The site on this target poses a mixed chemical problem. Arginines and histidines give it a largely positive face, but tyrosines and greasy side chains lie among them, next to small polar residues. A binder must answer the charge without leaving the greasy parts uncovered, and one helix has to do much of both.

The target is a helix-turn-helix domain-containing protein from Nostoc; the sequence shown may be one domain of it.

Target: MVINPAAIDLLALPSVSLQERSQLPARSCIYFAIDSQGVVQYIGRTVNLKNRWSSHHCYGHLKRIGNVRIAYIEVSDHNLLAEIEDALISHFNPPLNTFQLWSKSHQNIPPGVVKIRRYTDIEISGLGGKIKQARKADGRSVEVLAGEADISRSYWHDIEAERIRDALPEDTLRKIERVLGIDLGVKFDD

The binder is an 87-residue helical miniprotein. Its first helix crosses the middle of the site, and its third helix runs along one edge.

Starting binder: SPAEYYSPELLAFLVADRLIADFEERMVRARSDEERRRIAEEFVEEMARELGGFPYLEEDVEEQLRNKGFSEEEVREFLEELRRLRQ

Predicted starting complex, target first:
Amino acid sequence: MVINPAAIDLLALPSVSLQERSQLPARSCIYFAIDSQGVVQYIGRTVNLKNRWSSHHCYGHLKRIGNVRIAYIEVSDHNLLAEIEDALISHFNPPLNTFQLWSKSHQNIPPGVVKIRRYTDIEISGLGGKIKQARKADGRSVEVLAGEADISRSYWHDIEAERIRDALPEDTLRKIERVLGIDLGVKFDD
Amino acid sequence: SPAEYYSPELLAFLVADRLIADFEERMVRARSDEERRRIAEEFVEEMARELGGFPYLEEDVEEQLRNKGFSEEEVREFLEELRRLRQ
Repeated sequence: MVINPAAIDLLALPSVSLQERSQLPARSCIYFAIDSQGVVQYIGRTVNLKNRWSSHHCYGHLKRIGNVRIAYIEVSDHNLLAEIEDALISHFNPPLNTFQLWSKSHQNIPPGVVKIRRYTDIEISGLGGKIKQARKADGRSVEVLAGEADISRSYWHDIEAERIRDALPEDTLRKIERVLGIDLGVKFDD
Repeated sequence: SPAEYYSPELLAFLVADRLIADFEERMVRARSDEERRRIAEEFVEEMARELGGFPYLEEDVEEQLRNKGFSEEEVREFLEELRRLRQ
């Protein structure tokens, strides 16, 4: 199937805000990150749009563009995704795709602008104990809760005991909060 | 133009998005468990090579592996390999 990029009405496409990304369909799609000015900033492809946008870490950085909306076109034949994406990128020439192609070469980084964002782990005292108390109040087994949080039973126990060798990932923390129905009060700066 | 398009985090997003797209598409076409494991091994290697400095790399790789239905044990093995390759 061939899509005519010039015939696409961006305003008519289904879309969600980044905050609403959990509502994206588990479908094979081309997606557009569109800013508040209506400019297509980025075009991507995926065999499962909901899964692609579920991570806070990888895609949350688009918050820096502002009130970004994710619009999408379902492509039932996933073998066509790359071809359709290429045609749409060529037509819309989104700034972030132009930068992505250039950065993929690793050779011609535009001179004069580098933004450096500091990444800082947060140290939280007693978080494991709070999780354990919430689990005991919930009453379900660790096996059930860890399964719903998509982590191992042993990893859940390590979190409660504060035996985590590396930092606890924010996504894992949010999964635990969702499964237990609680807010642990952990906030990250940007 | 947005100044943030040069940030290390935005660059990591752009690179990861392409690698994950390729991973997804290869996994859909995989016809055996051996092929699925080989694709996952290659994905881990590519992510480590291209994004070894990204602080959330392990979490993002873990999420993508779990999205493809690898078991907890398999994911642990792949993440151990990822950590080895990042050294």

Every structure and every effect on binding described here was computed from models, and none has been tested at the bench.

### Round 1: L10R, E24Y, E50A

Two substitutions fell on the binder's first helix. Leu10 rested on target Leu96, while Glu24 hydrogen-bonded to Thr46 and the backbone of Val47 and formed a salt bridge with Arg52. The third, E50A, replaced a helix 2 residue that only grazed His106.

The triple variant was a far poorer predicted binder, and the start remained the current lead. The model gave no reliable placement, so new contacts cannot be read. One likely factor is that Tyr24 has no negative charge to offer Arg52.

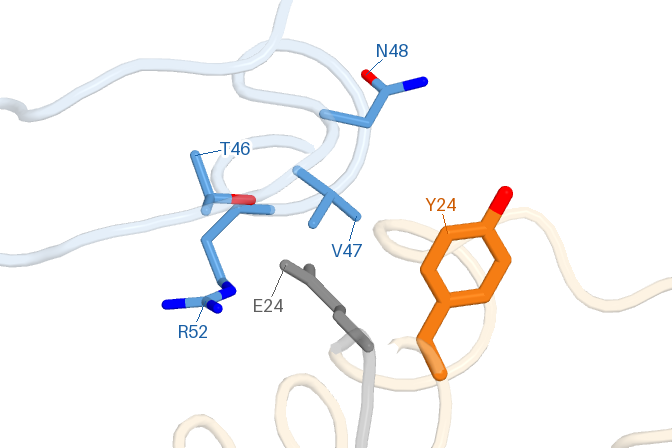
Close-up of E24Y near target Thr46, Val47, Asn48 and Arg52, with the old side chain gray, the new one orange, target residues blue, and the variant laid onto the earlier pose. Throughout, dashed lines are the polar contacts of just the one model drawn; the discussion ignores those that don't recur across predictions.

### Round 2: E59P, N67Y

Both substitutions were on helix 3, where Glu59 lay against target His57 and Asn67 against Asn51.

Predicted binding was stronger, and both changes were carried into the current lead. Pro59 still met His57. Tyr67 kept Asn51, reached Arg165 and gained a hydrogen bond to Ser54. The larger polar ring plausibly helped, though the binder also shifted, bringing Asp33 against Lys175 but also close to the like-charged Asp171.

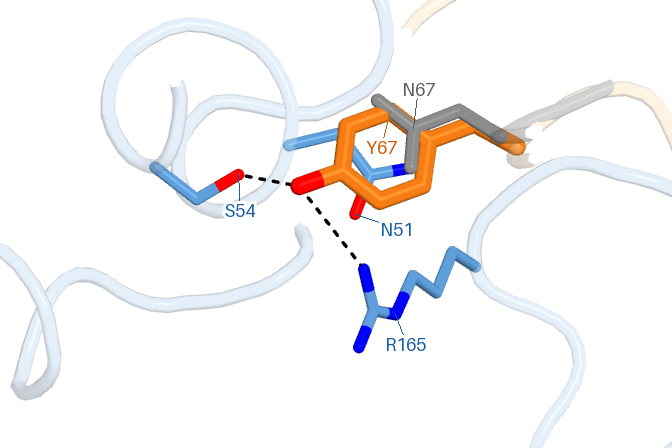
Close-up of N67Y near target Asn51, Ser54 and Arg165, with the old binder laid onto the new pose.

### Round 3: L11V, F13L, L14V, E24R

All four positions line helix 1. Leu11 touched target Phe99; Phe13 covered Cys58, Tyr59 and Leu62; Leu14 sat on Tyr42, Leu96 and Gln100. Glu24 held its bonds to Thr46, Val47 and Arg52.

Together they were computed to be strongly unfavorable, and the current lead stood. No dependable pose emerged. E24R set a positive charge where a negative one had faced Arg52, a probable contributor, but the three trimmed greasy residues cannot be separated from it.

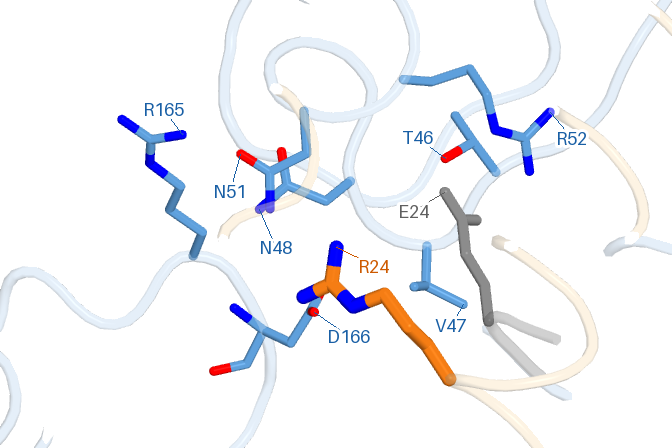
Close-up of E24R near target Thr46, Val47, Asn51, Arg52 and Asp166, with the variant laid onto the earlier pose.

### Round 4: A12V, V15W, E35D, Q64R

Ala12 and Glu35 had no steady target contact. Val15 grazed target Gln100, and Gln64 on helix 3 grazed Asn51.

The set was expected to reduce affinity, so the current lead was kept. Trp15 now lay on Gln100, and Arg64 hydrogen-bonded to Asn51 and to the backbones of Asn51 and Arg52. Yet Arg64 also crowded Arg52, whose like charge may have offset those gains. The pose moved, and Glu24 no longer rested on Thr46.

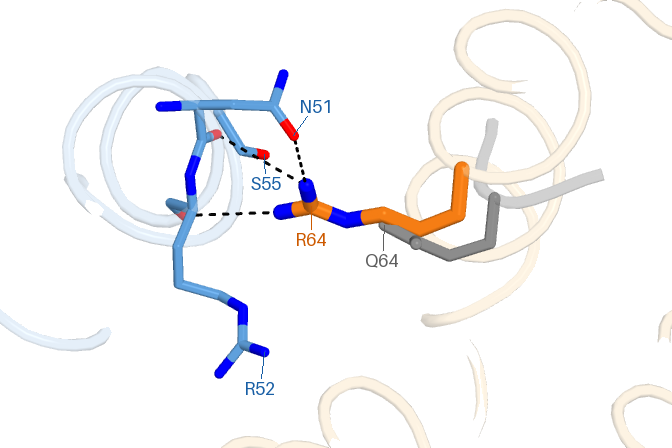
Close-up of Q64R near target Asn51, Arg52 and Ser55.

### Round 5: Y6I, D17V, A21Q, R29Y

Tyr6, in the loop before helix 1, covered target Leu96 and Phe99. On the helix, Asp17 hydrogen-bonded to Tyr31 and Tyr42 and paired with Arg52, Ala21 lay against Arg45, and Arg29 reached Asn79, Arg117 and Tyr119.

This was expected to be a much weaker binder, and the current lead did not change. The model could not settle on a pose. Val17 can neither hydrogen-bond through its side chain nor balance Arg52, which probably mattered, though four changes came at once.

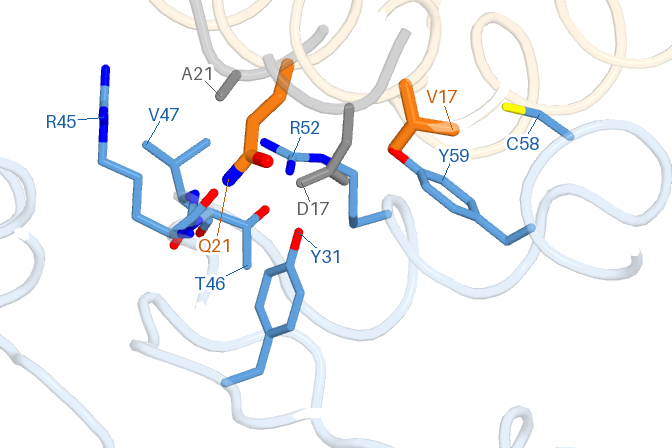
Close-up of D17V and A21Q near target Tyr31, Arg45, Arg52 and Tyr59, with the variant laid onto the earlier pose.

### Round 6: D17N, R31A, S32R, E63A

Asp17 again gave up its place beside target Tyr31, Tyr42 and Arg52, this time to a neutral residue of similar size. Arg31 had sat near the like-charged Arg117, Ser32 grazed Asp171, and Glu63 on helix 3 bonded to Ser54 and touched Ser55.

Predicted binding was far weaker, leaving the current lead in place. No trustworthy complex formed. Two acids were lost from a positive site, which fits the result without showing which loss counted more.

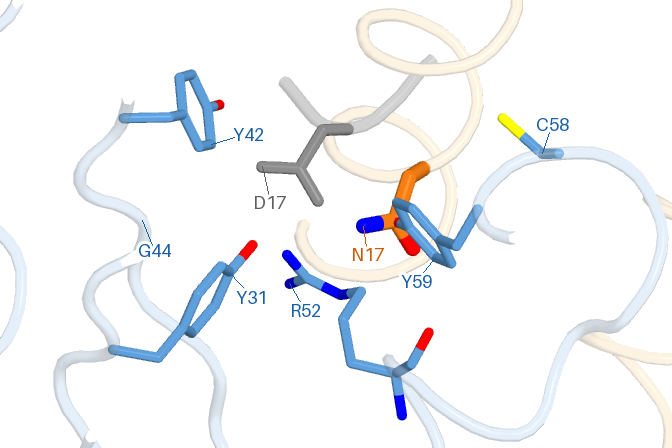
Close-up of D17N near target Tyr31, Tyr42, Arg52 and Tyr59, with the variant laid onto the earlier pose.

### Round 7: A3S, I20Q

Ala3 touched nothing steadily. Ile20, on helix 1, lay against target Arg52.

The pair was a poorer predicted binder, and the current lead held. Gln20 still met Arg52, and Tyr67 gained contact with Asn48, but the pose shifted: Arg29 lost its hydrogen bond to Asn79, and Asp33 moved away from Asp171. Since Ser3 also touched nothing, suspicion falls on I20Q, though its own contact does not explain the loss.

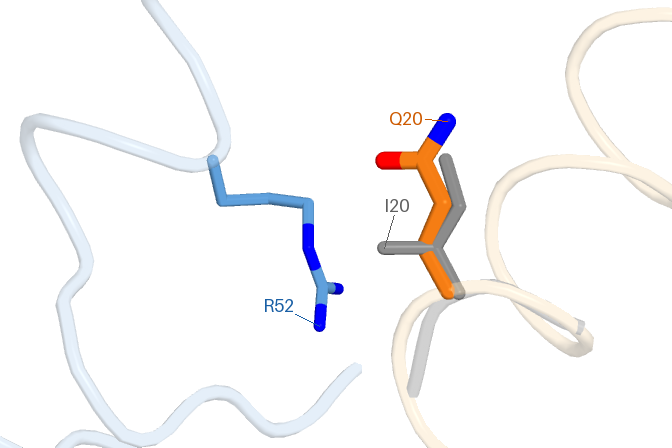
Close-up of I20Q near target Arg52, with the old binder laid onto the new pose.

### Round 8: D17H, E24D, E25R

These substitutions altered three acids on helix 1. Asp17 and Glu24 both paired with target Arg52, in addition to their hydrogen bonds, and Glu25 paired with Arg45.

The trio was computed to be highly unfavorable, and the current lead remained. Again there was no usable pose. E25R put like charge opposite Arg45 and D17H removed an acid near Arg52, so lost charge balance is a reasonable inference.

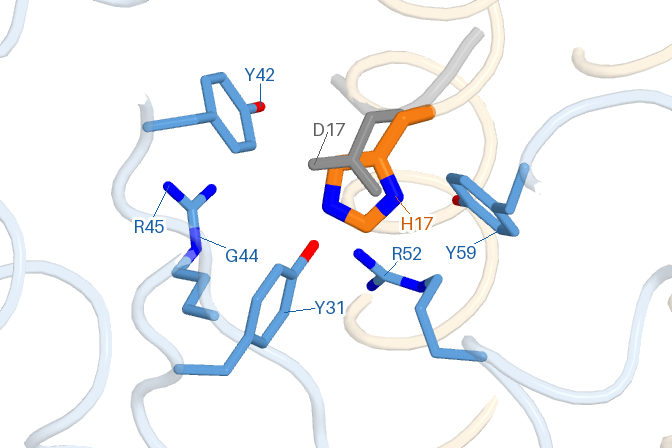
Close-up of D17H near target Tyr31, Tyr42, Arg45 and Arg52, with the variant laid onto the earlier pose.

### Round 9: F13W, E50R, Y67H

Phe13 covered target Cys58, Tyr59 and Leu62. Glu50 had no steady contact, and Tyr67 touched Asn51 and Arg165 while bonding to Ser54.

Affinity was expected to be enhanced, and all three changes joined the current lead. Trp13 lay across Tyr42, Trp53, Cys58 and Leu62. His67 let go of Arg165 but kept Asn51 and the Ser54 hydrogen bond, while Arg50 only skimmed Lys104, Ile109 and Pro111. The wider aromatic surface of Trp13 is a plausible source of the gain, though not an isolated one.

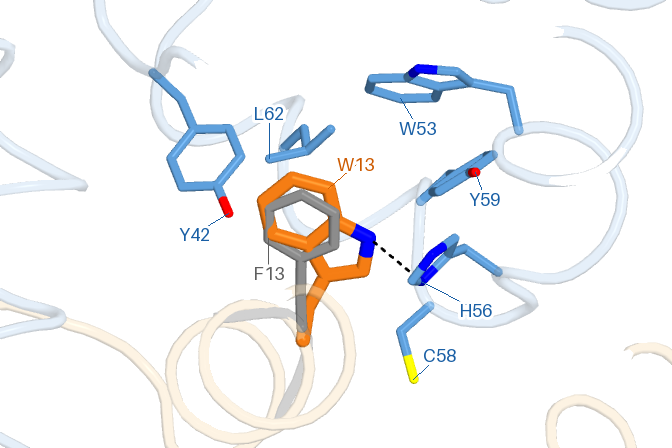
Close-up of F13W near target Tyr42, Trp53, Cys58, Tyr59 and Leu62, with the old binder laid onto the new pose.

### Round 10: W13I, D17M

Trp13 gave up its broad contact with target Tyr42, Trp53, Cys58 and Leu62, and Asp17 its links to Tyr31, Tyr42 and Arg52.

The double variant was a far poorer predicted binder, so the current lead stayed. The placement was unreliable. Met17 carries no charge to answer Arg52, and Ile13 offers no aromatic ring; either could have contributed.

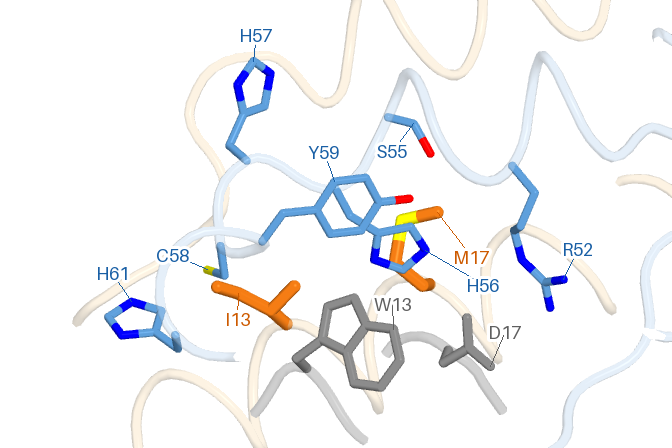
Close-up of W13I and D17M near target Arg52, Cys58, Tyr59 and His61, with the variant laid onto the earlier pose.

### Round 11: W13E, D17H, P59E, D60M

Trp13 and Asp17 held the helix 1 contacts described in the previous round. On helix 3, Pro59 and Asp60 both lay against target His57.

Predicted binding was much weaker, and the current lead was unchanged. The model found no convincing pose. Glu13 would put a charge where an aromatic side chain had covered Tyr42 and Leu62, a likely mismatch among several possible causes.

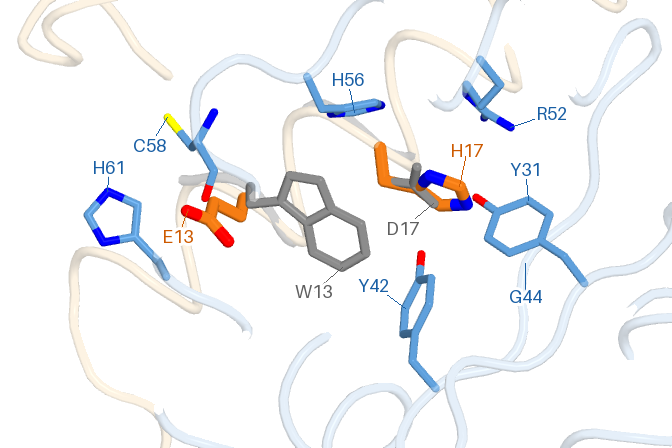
Close-up of W13E and D17H near target Tyr31, Tyr42, Arg52, Cys58 and His61, with the variant laid onto the earlier pose.

### Round 12: I20Q, E24R, E25D

Ile20 rested on target Arg52; Glu24 bound Thr46, Val47 and Arg52; Glu25 paired with Arg45.

The combination was expected to be a far weaker binder, and the current lead survived. No pose could be trusted. Arg24 would bring positive charge towards Arg52, the simplest explanation, although the other two changes may have added to the damage.

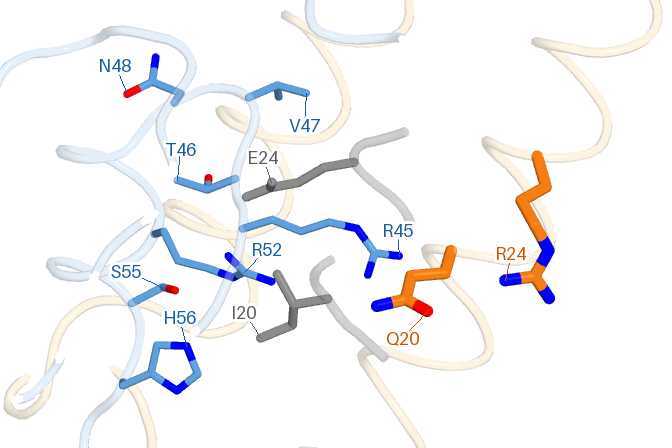
Close-up of E24R and I20Q near target Arg45, Thr46, Val47 and Arg52, with the variant laid onto the earlier pose.

### Round 13: S1G, D17E, E24D, F54V

Ser1 and Phe54 had no steady contact. D17E and E24D changed the length of two acids while keeping their charge, at the positions that served target Tyr31, Tyr42, Thr46, Val47 and Arg52.

The set was computed to be strongly unfavorable, and the current lead was retained. Glu17 kept Tyr31 and the Arg52 salt bridge but lost its hydrogen bond to Tyr42. Asp24 touched only Val47, probably because it is shorter than Glu. The pose also shifted, costing Leu14 its backbone hydrogen bond to Gln100.

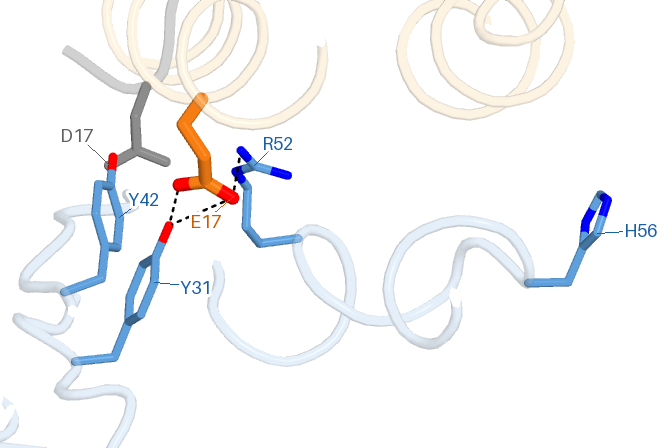
Close-up of D17E near target Tyr31, Tyr42, Arg52 and His56.

### Round 14: A3S, L10I, L14V, Y56E

Ala3 was idle, Leu10 grazed target His61, Leu62 and Leu96, and Tyr56 on helix 3 grazed His57. Leu14 covered Tyr42, Leu96 and Phe99, with a backbone hydrogen bond to Gln100.

This variant was a better predicted binder and became the current lead with all four changes. Ile10 met Arg64, Ile65 and Leu96. Val14 kept Tyr42 and Leu96 but lost Phe99 and Gln100. Residue 56 gained a hydrogen bond to His57 through its backbone, not its new acid. As the pose moved, Tyr6 bonded to Gln41 and met Pro95, and Arg18 reached Tyr42. Fuller greasy contact at Ile10 may have helped.

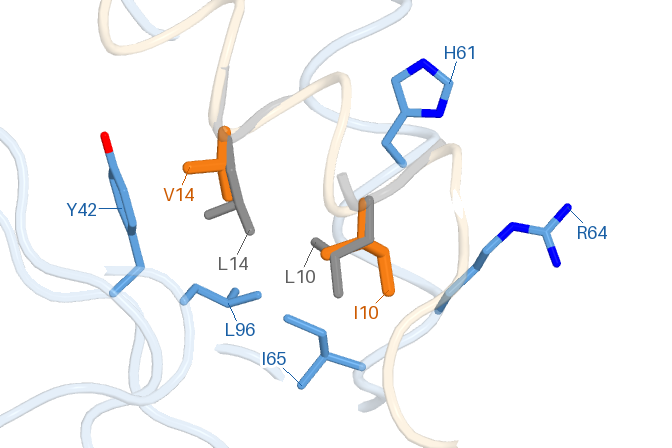
Close-up of L14V and L10I near target Tyr42, His61, Arg64, Ile65 and Leu96, with the old binder laid onto the new pose.

### Round 15: P2Q, I20W, R50H, E56T

Pro2 touched nothing. Ile20 lay on target Arg52, Arg50 now paired with Asp166, and Glu56 held His57 through its backbone.

Affinity was expected to be greatly reduced, and the current lead was kept. Trp20 still met Arg52, but His50 touched nothing steadily and Thr56 merely brushed His61. Tyr6 lost Pro95, and Ile10 lost Ile65. Losing Arg50's charge opposite Asp166 probably hurt, alongside the shifted pose.

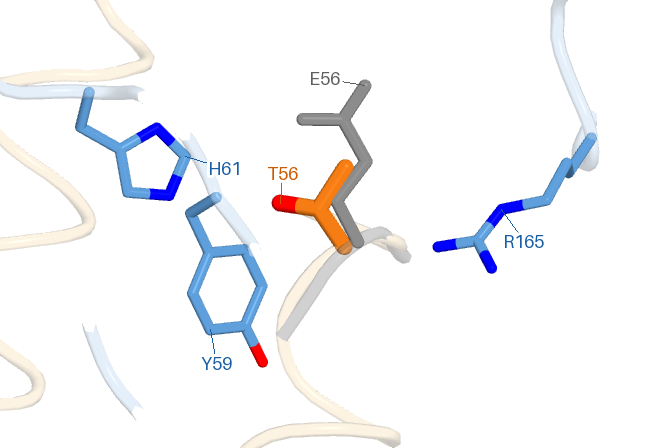
Close-up of E56T near target Tyr59, His61 and Arg165, with the old binder laid onto the new pose.

### Round 16: P2Q, E9R, A21S, E56G

Glu9 lay against target His61, Ala21 against Arg45, and Glu56 bonded to His57 through its backbone; Pro2 was again without contact.

Predicted binding was weaker, so the current lead stood. Arg9 still met His61, and Ser21 even gained hydrogen bonds to Arg52 and the backbone of Arg45. Gly56 only brushed His57. The lost backbone bond may have contributed, but the contacts do not fully explain the result.

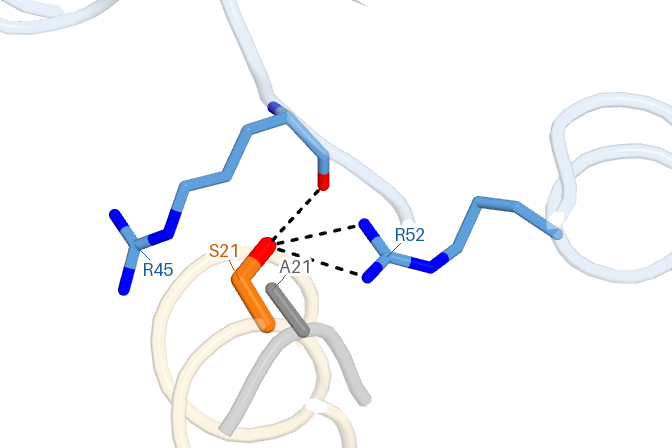
Close-up of A21S near target Arg45 and Arg52.

### Round 17: E4P, W13I, Q64L

Glu4 had no steady contact. Trp13 covered target Tyr42, Trp53, Cys58 and Leu62, and Gln64 bonded to Ser55 and the backbone of Asn51.

The result was a poorer predicted binder, and the current lead remained. Ile13 met Cys58, His61 and Leu62 but lost both aromatic neighbors. Leu64, unable to hydrogen-bond through its side chain, touched nothing steadily. His67 lost Ser54, while Glu56 gained a hydrogen bond to His61 and Leu57 met Cys58. The smaller side chain at 13 and the lost polarity at 64 both fit the decline.

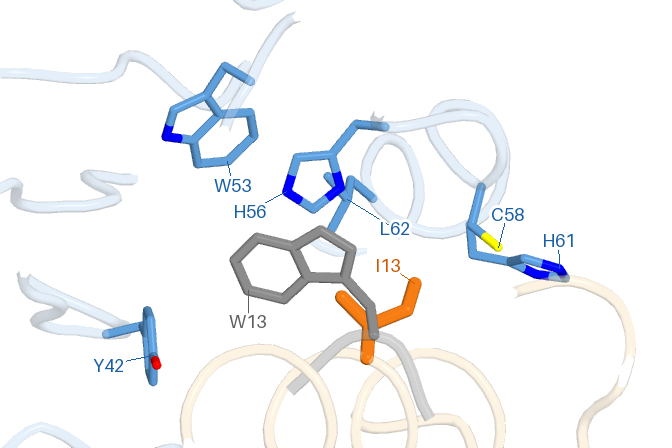
Close-up of W13I near target Tyr42, Trp53, Cys58, His61 and Leu62.

### Round 18: S3E, V14I, R49Y, H67Y

Ser3 and Arg49 had no steady contact. Val14 lay on target Tyr42 and Leu96, and His67 met Asn51 and bonded to Ser54.

The set was computed to be unfavorable, and the current lead was not replaced. Ile14 kept both neighbors, but Tyr67 barely reached Asn51 and lost Ser54, while Tyr6 moved off Pro95. The missing polar contact at 67 is a likely part of the loss.

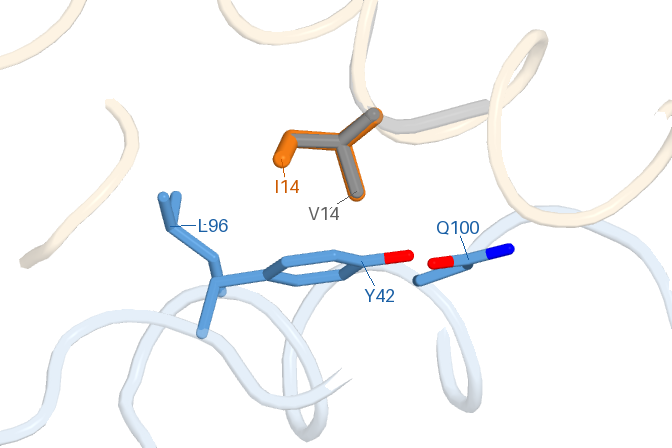
Close-up of V14I near target Tyr42, Leu96 and Gln100, with the old binder laid onto the new pose.

### Where the design ended

The lead from round 14 was the overall best, and it was predicted to bind far more strongly than the start. It carried A3S, L10I, F13W, L14V, E50R, Y56E, E59P and, relative to the original Asn, N67H.

Final binder: SPSEYYSPEILAWVVADRLIADFEERMVRARSDEERRRIAEEFVEEMARRLGGFPELEPDVEEQLRHKGFSEEEVREFLEELRRLRQ

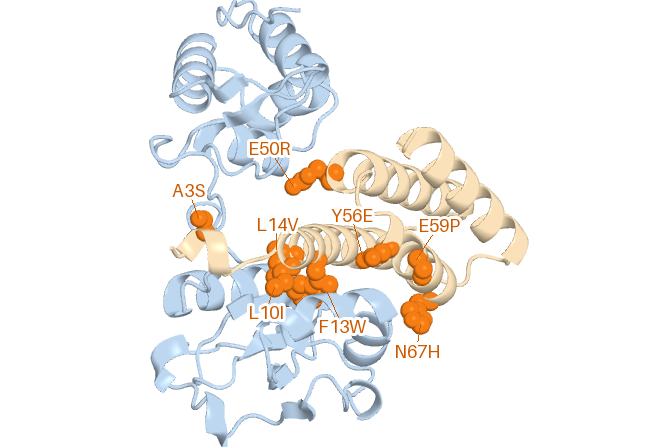
The whole final complex, with the target pale blue, the binder pale orange, and the side chains that differ from the start shown as orange spheres.

### What this target wants from a binder

The predictions favored acids on helix 1 facing the target's arginines. Asp17 served Tyr31, Tyr42 and Arg52; Glu24 served Thr46, Val47 and Arg52; Glu25 faced Arg45. Every set that replaced any of them lost, including those that only changed an acid's length at 17 and 24. Those changes always came in company, so the cost of each remains uncertain. Positive side chains at 24 or 25 look especially risky.

Beside the acids, the predictions favored a broad aromatic residue at 13, where Trp came in with a gain and sets carrying Leu, Ile or Glu lost. Position 10 favored a greasy residue, Ile in the best design, over Arg. At 14, Val appeared in both a losing and a winning set, so its own value is unclear. Ile20 is worth keeping: Gln and Trp both appeared only in losing sets, although both still touched Arg52.

On helix 3, small polar contacts seemed to matter. Gln64 suited Asn51 and Ser55 better than Arg or Leu did in the sets tried. At 67, Tyr arrived with a gain over Asn, His arrived with a further gain, and a return to Tyr was in a losing set. At 56, the useful contact came from the backbone, so the side chain's role is unsettled. Arg50, on helix 2, is a sensible partner for Asp166.

Overall, the predictions favor matching the positive patch with well-placed acids, covering Tyr42, Trp53 and Leu62 with an aromatic side chain, and keeping modest polar groups near Asn51, Ser54 and Ser55. They advise against trading those features for extra contacts elsewhere: several losing variants gained new contacts and still fared worse.